User: How can a small protein grip a site where an exposed strand edge needs hydrogen-bond partners, nonpolar side chains need cover, and charged groups lie all around? The target is ferrous iron transport protein A from Clostridium, and the design is a 73-residue minibinder.

Target sequence: MNILPLNFFVEGESGIVEELKVDNTLFQRLSSMGLNKGAILKVVKNDLGPLIVALGGNRIAVERKIAHRIMLEPSSLSYE

Starting binder: NNPNSDKEINIIQYRKEYVGNKPHVKFFIQTDHPDPENLVGKDFIGTWEEFEKIARKLGVSDSLLKAIREALQ

Modelled complex:
Amino acid sequence: MNILPLNFFVEGESGIVEELKVDNTLFQRLSSMGLNKGAILKVVKNDLGPLIVALGGNRIAVERKIAHRIMLEPSSLSYE
Amino acid sequence: NNPNSDKEINIIQYRKEYVGNKPHVKFFIQTDHPDPENLVGKDFIGTWEEFEKIARKLGVSDSLLKAIREALQ
């Protein structure tokens, strides 16, 4: 199983959310934005700073410390 | 004792949207920052300046704002 933190993905790569290693409060906040198991994310920006991902016609900007807790399986299938 | 510097968790869902012919940001902010004005978890639409003002009230870092601005271009 090839599950990696969101931080390890480069711009243009996609992944399927497998796990959120977060407490219940943060889990609910991420879920409210559609960031839950099965979500398909595409990395829009991953510089030395925060990450930006595309999800369902919106973008989500997260701090790197949160991105480390979002575990993805790499995917060649993505929707833009 | 613990400083509270690691407690600011900022997650911003957003997209560019035009109101008339002026670019706006439609946004939704989740944070642990104190929120006496009840701004967290609500949808807003505003100019960049209006978005930035609300985000800064909620403790959104300069680096996160810079990343969002660059990605909107």
């Amino acid at each position: 199983m090839n599950i990696l933190p969101l931080n390890f993905f480069v711009e243009g790569e996609s992944g399927i959310v497998e796990e959120l290693k977060v407490d219940n409060t943060l889990f609910q906040r991420l879920s409210s934005m559609g960031l839950n198991k099965g979500a398909i994310l595409k990395v829009v920006k991953n510089d030395l700073g925060p990450l930006i991902v595309a999800l369902g016609g919106n973008r989500i900007a997260v701090e790197r410390k949160i991105a480390h807790r979002i575990m993805l399986e790499p995917s060649s299938l993505s929707y833009e | 004792n613990n400083p509270n510097s690691d407690k600011e968790i900022n997650i911003i869902q957003y997209r560019k949207e035009y109101v008339g012919n002026k670019p706006h940001v439609k946004f939704f902010i989740q944070t642990d920052h104190p929120d006496p004005e009840n701004l967290v978890g609500k949808d807003f639409i505003g100019t960049w300046e209006e978005f930035e003002k609300i985000a800064r009230k909620l403790g959104v870092s300069d680096s996160l704002l810079k990343a969002i601005r660059e990605a909107l271009q």

Reply: The binder's first strand pairs with the target's strand, while its second strand and second helix cover the neighbouring surface. All structures and outcomes here are computed, with no experimental test behind them. Each mutant carries substitutions in the binder and is compared with the incumbent, the best design so far.

User: Ile9 rests against target Leu26 and Ile66, and helical Leu64 against target Pro50 and Ala61. What does p.Ile9Glu + p.Leu64Met do?

Reply: It is predicted to improve binding and becomes the incumbent. Glu9 forms a salt bridge with target Lys65, which loses its hydrogen bond to the backbone of binder Glu8. Met64 keeps leucine's contacts and adds target Val62 and Glu63. Charge pairing or methionine's flexible reach could be responsible; their effects are not separated.

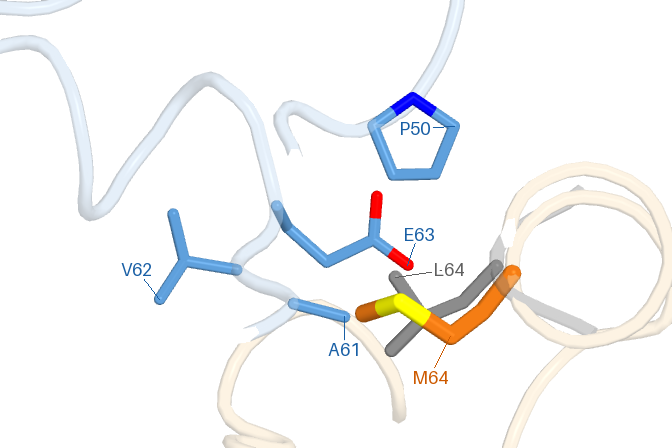
The p.Leu64Met site by target Pro50, Ala61, Val62 and Glu63, with the old side chain gray, the new one orange and target residues blue. Only one of the repeated predictions is pictured each time, with dashes for its possible hydrogen bonds; the description keeps to bonds found in a majority of the models.

User: And p.Glu8Asn + p.Ile11Leu? Loop residue Glu8 grazes target Lys65, while Ile11, on the first strand, nestles among target Leu30, Met33, Val62 and Ile66.

Reply: Predicted binding is about the same, so the incumbent stays. Asn8 remains peripheral, and Leu11 keeps those contacts while adding target Arg29. An equally large nonpolar side chain apparently serves as well.

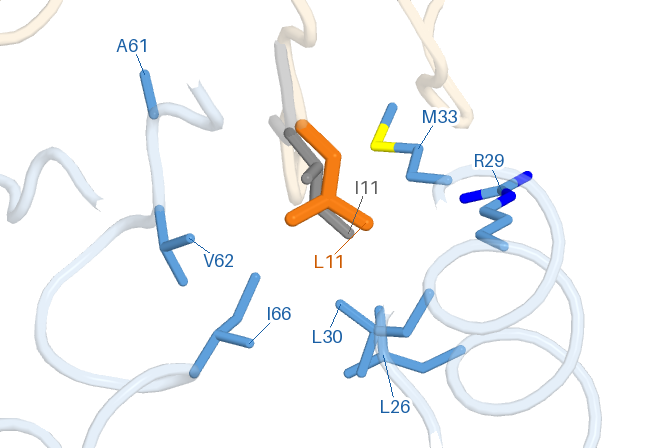
The p.Ile11Leu site among target Arg29, Leu30, Met33, Val62 and Ile66.

User: On the same strand, Gln13 hydrogen-bonds to the backbone of target Met33 and lies against that residue, Asn58 and Ile60. What about p.Gln13Asp?

Reply: This mutant is far less likely to bind, by the model, and has no reliable bound arrangement. Aspartate is shorter and lacks the amide donor, so it probably loses the hydrogen bond while burying a charge.

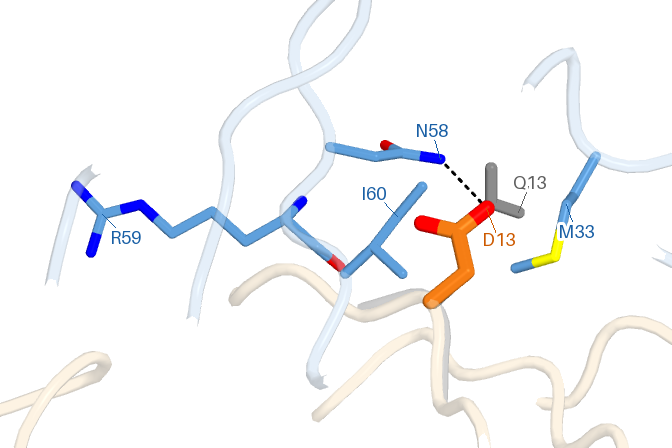
The p.Gln13Asp site beside target Met33, Asn58 and Ile60.

User: Ile12 pairs its backbone with target Ala61, and Met64 covers target Pro50 and Ala61 through Glu63. How does p.Ile12Ser + p.Met64Lys fare?

Reply: It is predicted to destabilize the complex severely, leaving the binder's placement uncertain. Serine may support the strand less well, and lysine may bring charge onto a largely nonpolar patch. Either or both could be at fault.

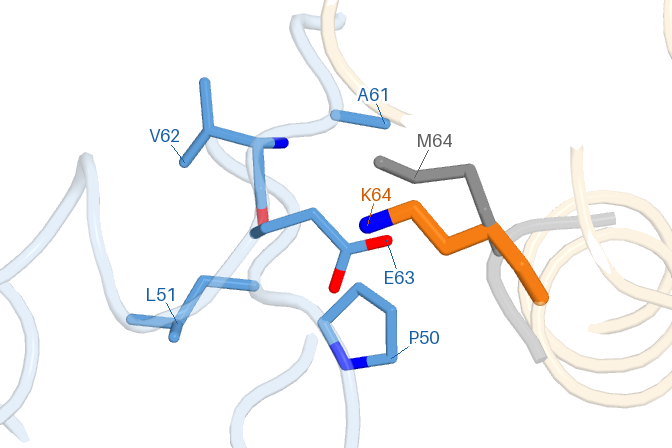
The p.Met64Lys site near target Pro50, Ala61 and Glu63, with the mutant overlaid on the earlier design's pose.

User: Ile68, in the second helix, touches target Ala61. What happens with p.Ile68Leu?

Reply: The substitution is predicted to impair binding greatly. Leu68 meets target Ile52 instead, and binder Arg15, Thr31 and Ser61 lose hydrogen bonds to the target. Moving the side chain's branch point may shift how the binder sits, although the contacts hardly explain so large an effect.

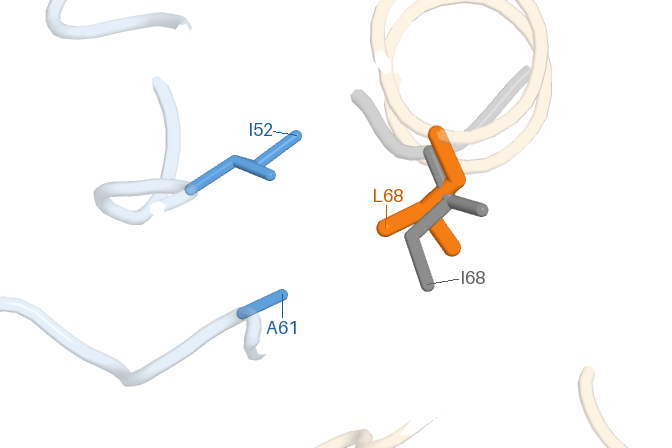
The p.Ile68Leu site with target Ile52 and Ala61.

User: What about reversing the loop charge with p.Glu8Lys, where glutamate only brushes target Lys65?

Reply: The model finds no appreciable change in binding, and the incumbent stands. Lys8 only skims target Glu63 and Lys65, which suggests that charge matters little here.

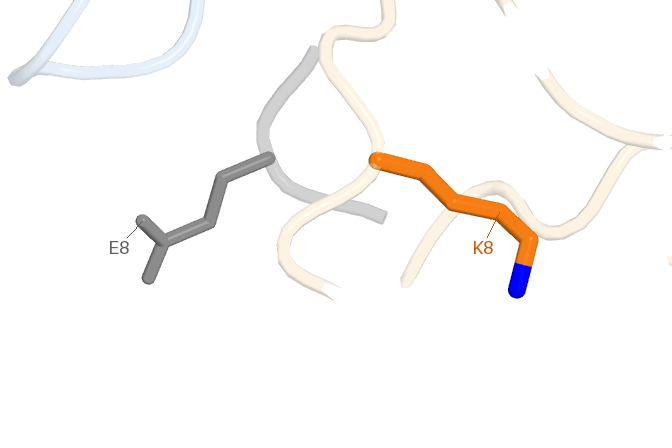
The p.Glu8Lys site, with the old binder overlaid on the new pose and no target residue near enough to draw.

User: Tyr14 lies against target Ile52 and Arg59 and pairs its strand backbone with that arginine. What follows from p.Tyr14Asn?

Reply: Binding becomes much less likely, by the model, with no trustworthy placement. Asparagine could still offer the backbone bond, so the likelier loss is the broad ring that covers nonpolar surface and favors a strand.

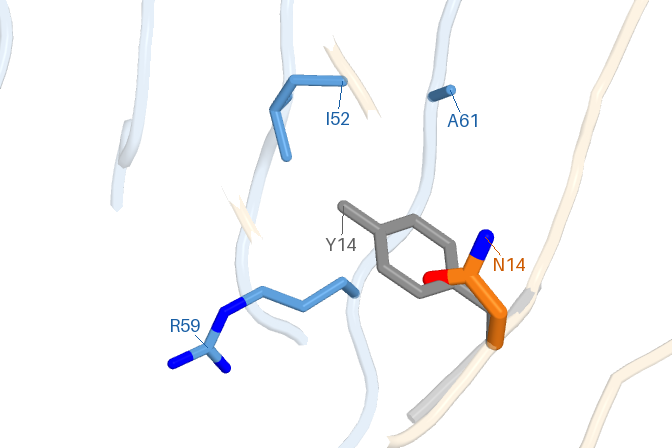
The p.Tyr14Asn site by target Ile52, Arg59 and Ala61.

User: Consider p.Ile11Lys + p.Thr31Gln. Ile11 occupies the patch around target Leu30 and Met33, and the backbone of Thr31, on the second strand, hydrogen-bonds to target Arg29.

Reply: Together they are predicted to impair binding severely, and no dependable complex emerges. Burying lysine's charge is a plausible cause, but a contribution from Gln31 cannot be excluded.

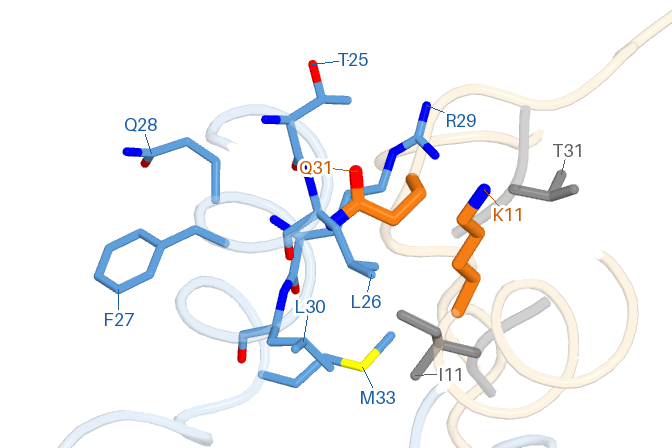
The p.Ile11Lys + p.Thr31Gln sites near target Leu26, Arg29, Leu30 and Met33, overlaid on the earlier design's pose.

User: What does p.Gln13Trp do to the position that bonds to the backbone of target Met33?

Reply: It is predicted to destabilize the complex greatly. Trp13 touches target Met33, Leu35, Leu55 and Ile60, but the hydrogen bond disappears, and binder Ile11 and Gln30 lose contact with target Met33. Alongside the aspartate result, this suggests that glutamine's size and neutral amide both matter.

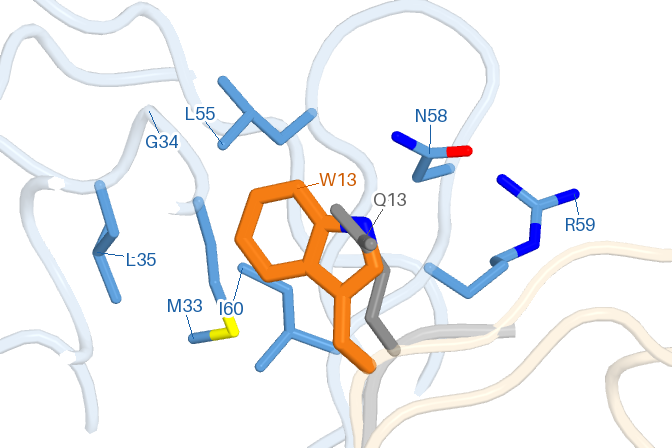
The p.Gln13Trp site among target Met33, Leu35, Leu55 and Ile60.

User: Loop residue Asp32 makes a salt bridge with target Arg29. How does p.Asp32Gln compare?

Reply: By the model, it is less likely to bind. Gln32 touches target Thr25 instead, and new hydrogen bonds from binder Gln30 to target Arg29 and Ser32 apparently do not compensate. The cost could come from lost charge or added length.

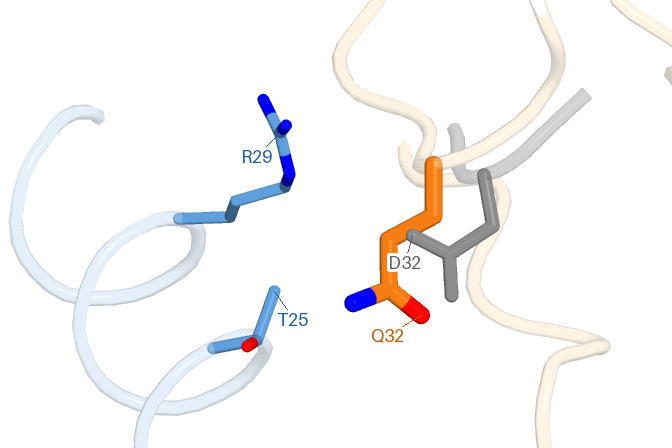
The p.Asp32Gln site with target Thr25 and Arg29.

User: And p.Ile11Val, at the position touching target Leu30, Met33, Val62 and Ile66?

Reply: That is predicted to impair binding. Val11 keeps the other contacts but falls short of target Ile66. With one carbon fewer, it probably fills the space less completely.

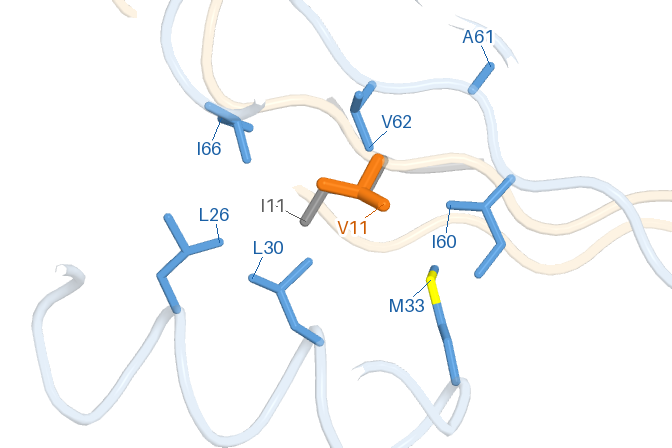
The p.Ile11Val site among target Leu30, Met33, Val62 and Ile66.

User: Glu8 still makes only glancing contact with target Lys65. What about p.Glu8Tyr?

Reply: This mutant is predicted to stabilize the complex and becomes the incumbent. The backbones of binder Tyr8 and Asp6 now hydrogen-bond to target Lys65. Tyrosine may favor a suitable loop shape in a way that asparagine and lysine do not.

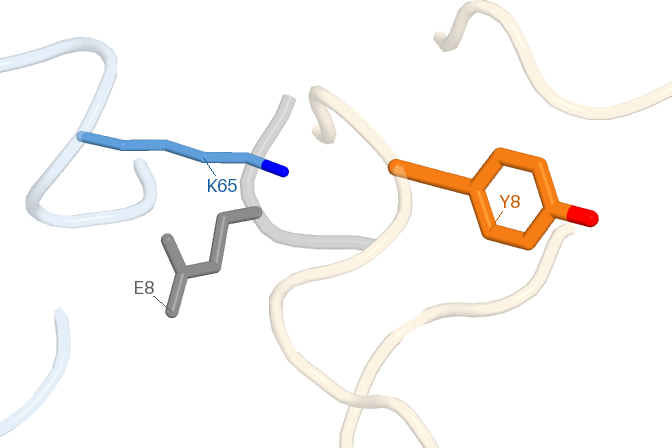
The p.Glu8Tyr site by target Lys65, with the old binder overlaid on the new pose.

User: In this incumbent, Glu9 leans on target Ile66. What does p.Glu9Tyr bring?

Reply: Predicted binding is essentially level, so Glu9 stays. Tyr9 touches target Leu26, Arg29 and Ile66 and hydrogen-bonds to the arginine. However, binder Asp6 loses its bond to target Lys65, and binder Ser63 leaves target Pro50, so gains and losses may cancel.

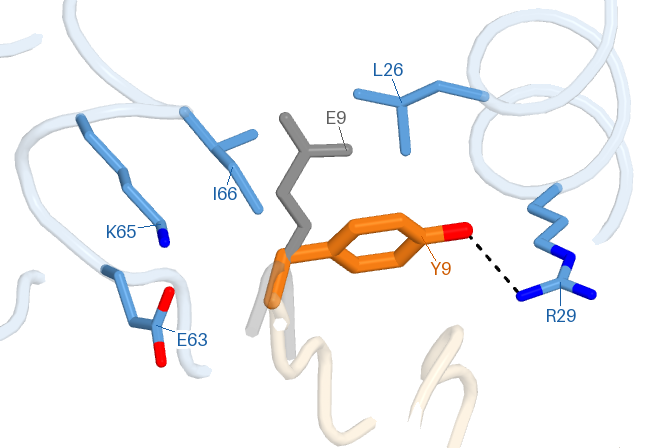
The p.Glu9Tyr site near target Leu26, Arg29 and Ile66.

User: Ile11 now contacts target Leu30, Met33 and Ile66. How about p.Ile11Thr?

Reply: The complex is predicted to be less stable. Thr11 retains target Leu30 and Met33 but loses Ile66. Like valine, it is probably too small, and its hydroxyl may suit these oily surroundings poorly.

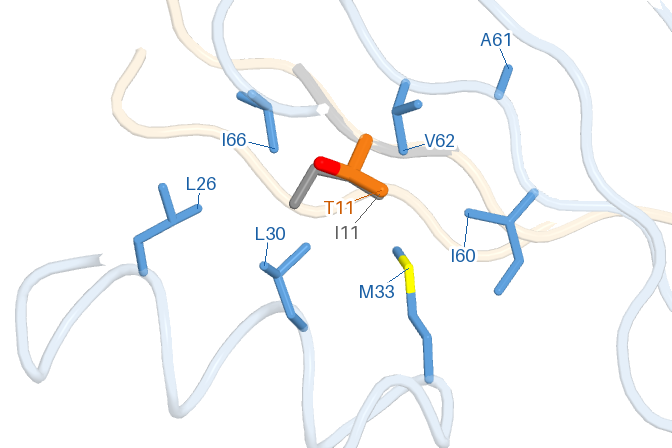
The p.Ile11Thr site among target Leu30, Met33 and Ile66.

User: Asp32 now only grazes target Arg29. What is the effect of p.Asp32Asn?

Reply: The mutant is about as likely to bind, by the model, and is not carried forward. Asn32 meets the arginine just as lightly. Charge seems dispensable in this background, so glutamine's penalty may reflect its length or the salt bridge present in that earlier incumbent.

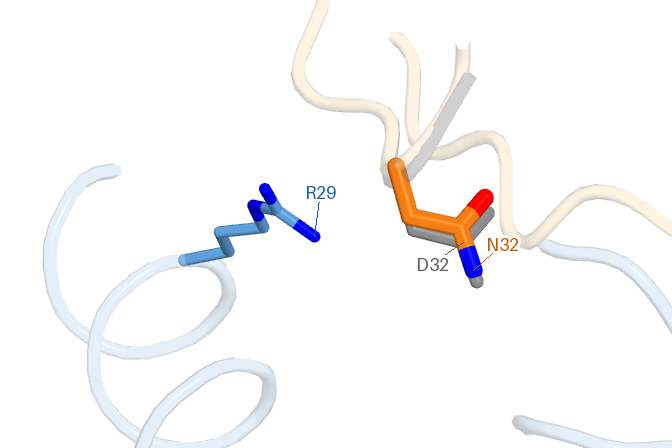
The p.Asp32Asn site beside target Arg29.

User: Asn10, on the first strand, lies at the fringe of target Ala61, Val62, Glu63 and Ile66. And p.Asn10Thr?

Reply: It is predicted to improve binding, making this the incumbent. Thr10 itself scarcely meets the target. Binder Ala67 and Ala71 gain contact with target Ile52, while binder Ile11 loses target Ile66. The contacts offer no clear explanation, though threonine's branched side chain may steady the strand.

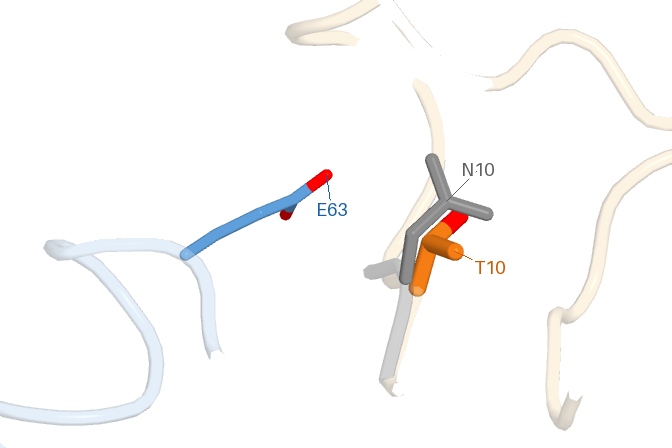
The p.Asn10Thr site near target Glu63.

User: Phe28, on the second strand, rests on target Ser32 and Met33. What happens with p.Phe28Lys?

Reply: Little changes in predicted binding, and Phe28 is retained. Lys28 only brushes those residues, and binder Ala67 loses target Ile52. The ring's contact therefore seems to contribute little.

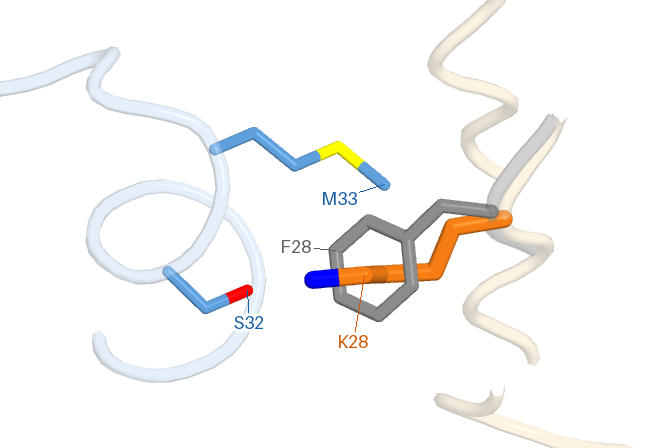
The p.Phe28Lys site by target Ser32 and Met33.

User: Glu9 touches target Ile66, and Ile68 touches target Ala61. How does p.Glu9Asp + p.Ile68Lys fare?

Reply: The pair is predicted to impair binding drastically, with no credible docked arrangement. Given the sensitivity of binder position 68 to leucine, a buried lysine is the likelier cause, but neither substitution is examined alone.

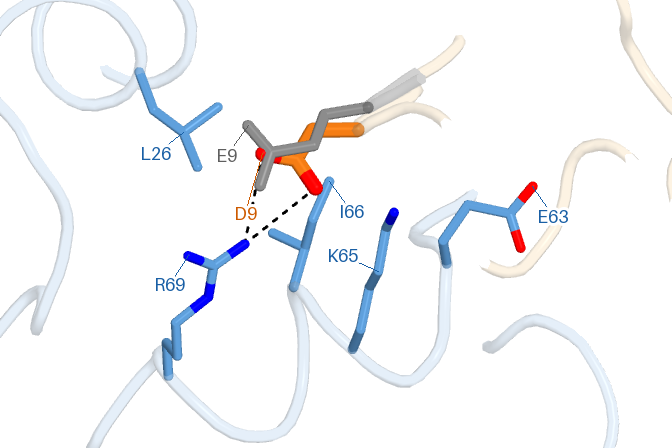
The p.Glu9Asp site near target Leu26, Glu63, Lys65 and Ile66.

User: Which design is best overall?

Reply: The one carrying p.Glu8Tyr + p.Ile9Glu + p.Asn10Thr + p.Leu64Met, which by the model is far more likely to bind than the starting binder.

Final sequence: NNPNSDKYETIIQYRKEYVGNKPHVKFFIQTDHPDPENLVGKDFIGTWEEFEKIARKLGVSDSMLKAIREALQ

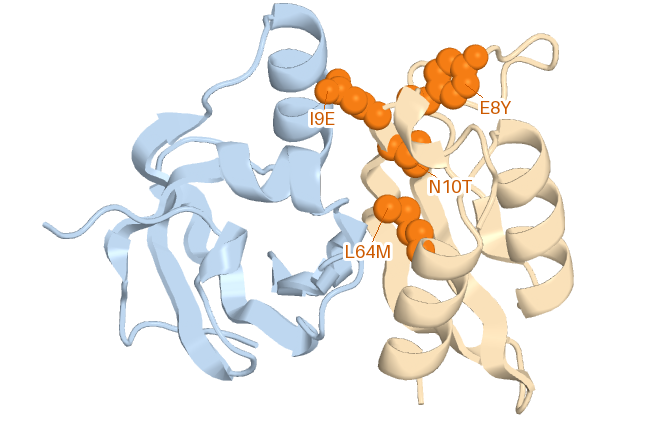
The whole final complex, with the target pale blue, the binder pale orange and side chains that differ from the start as orange spheres.

User: What does this target want from a binder?

Reply: The predictions favor a strand whose backbone, at binder positions 12 and 14, pairs with target Ala61 and Arg59. Along it, they favor isoleucine or leucine at 11 for the patch around target Leu30, glutamine at 13 for the backbone of target Met33, and tyrosine at 14 over target Ile52 and Arg59. On the binder's helix, isoleucine at 68 suits target Ala61, and methionine at 64 is favored jointly with glutamate at 9. Binder Tyr8 and Thr10 seem to help indirectly, while position 28 tolerates lysine and position 32 accepts a short polar residue.

The predictions disfavor a smaller side chain at binder position 11, aspartate or a bulky ring at 13, asparagine at 14, glutamine at 32, and even leucine at 68. Lysine at 11, 64 or 68 also looks best avoided, although that evidence comes only from paired substitutions.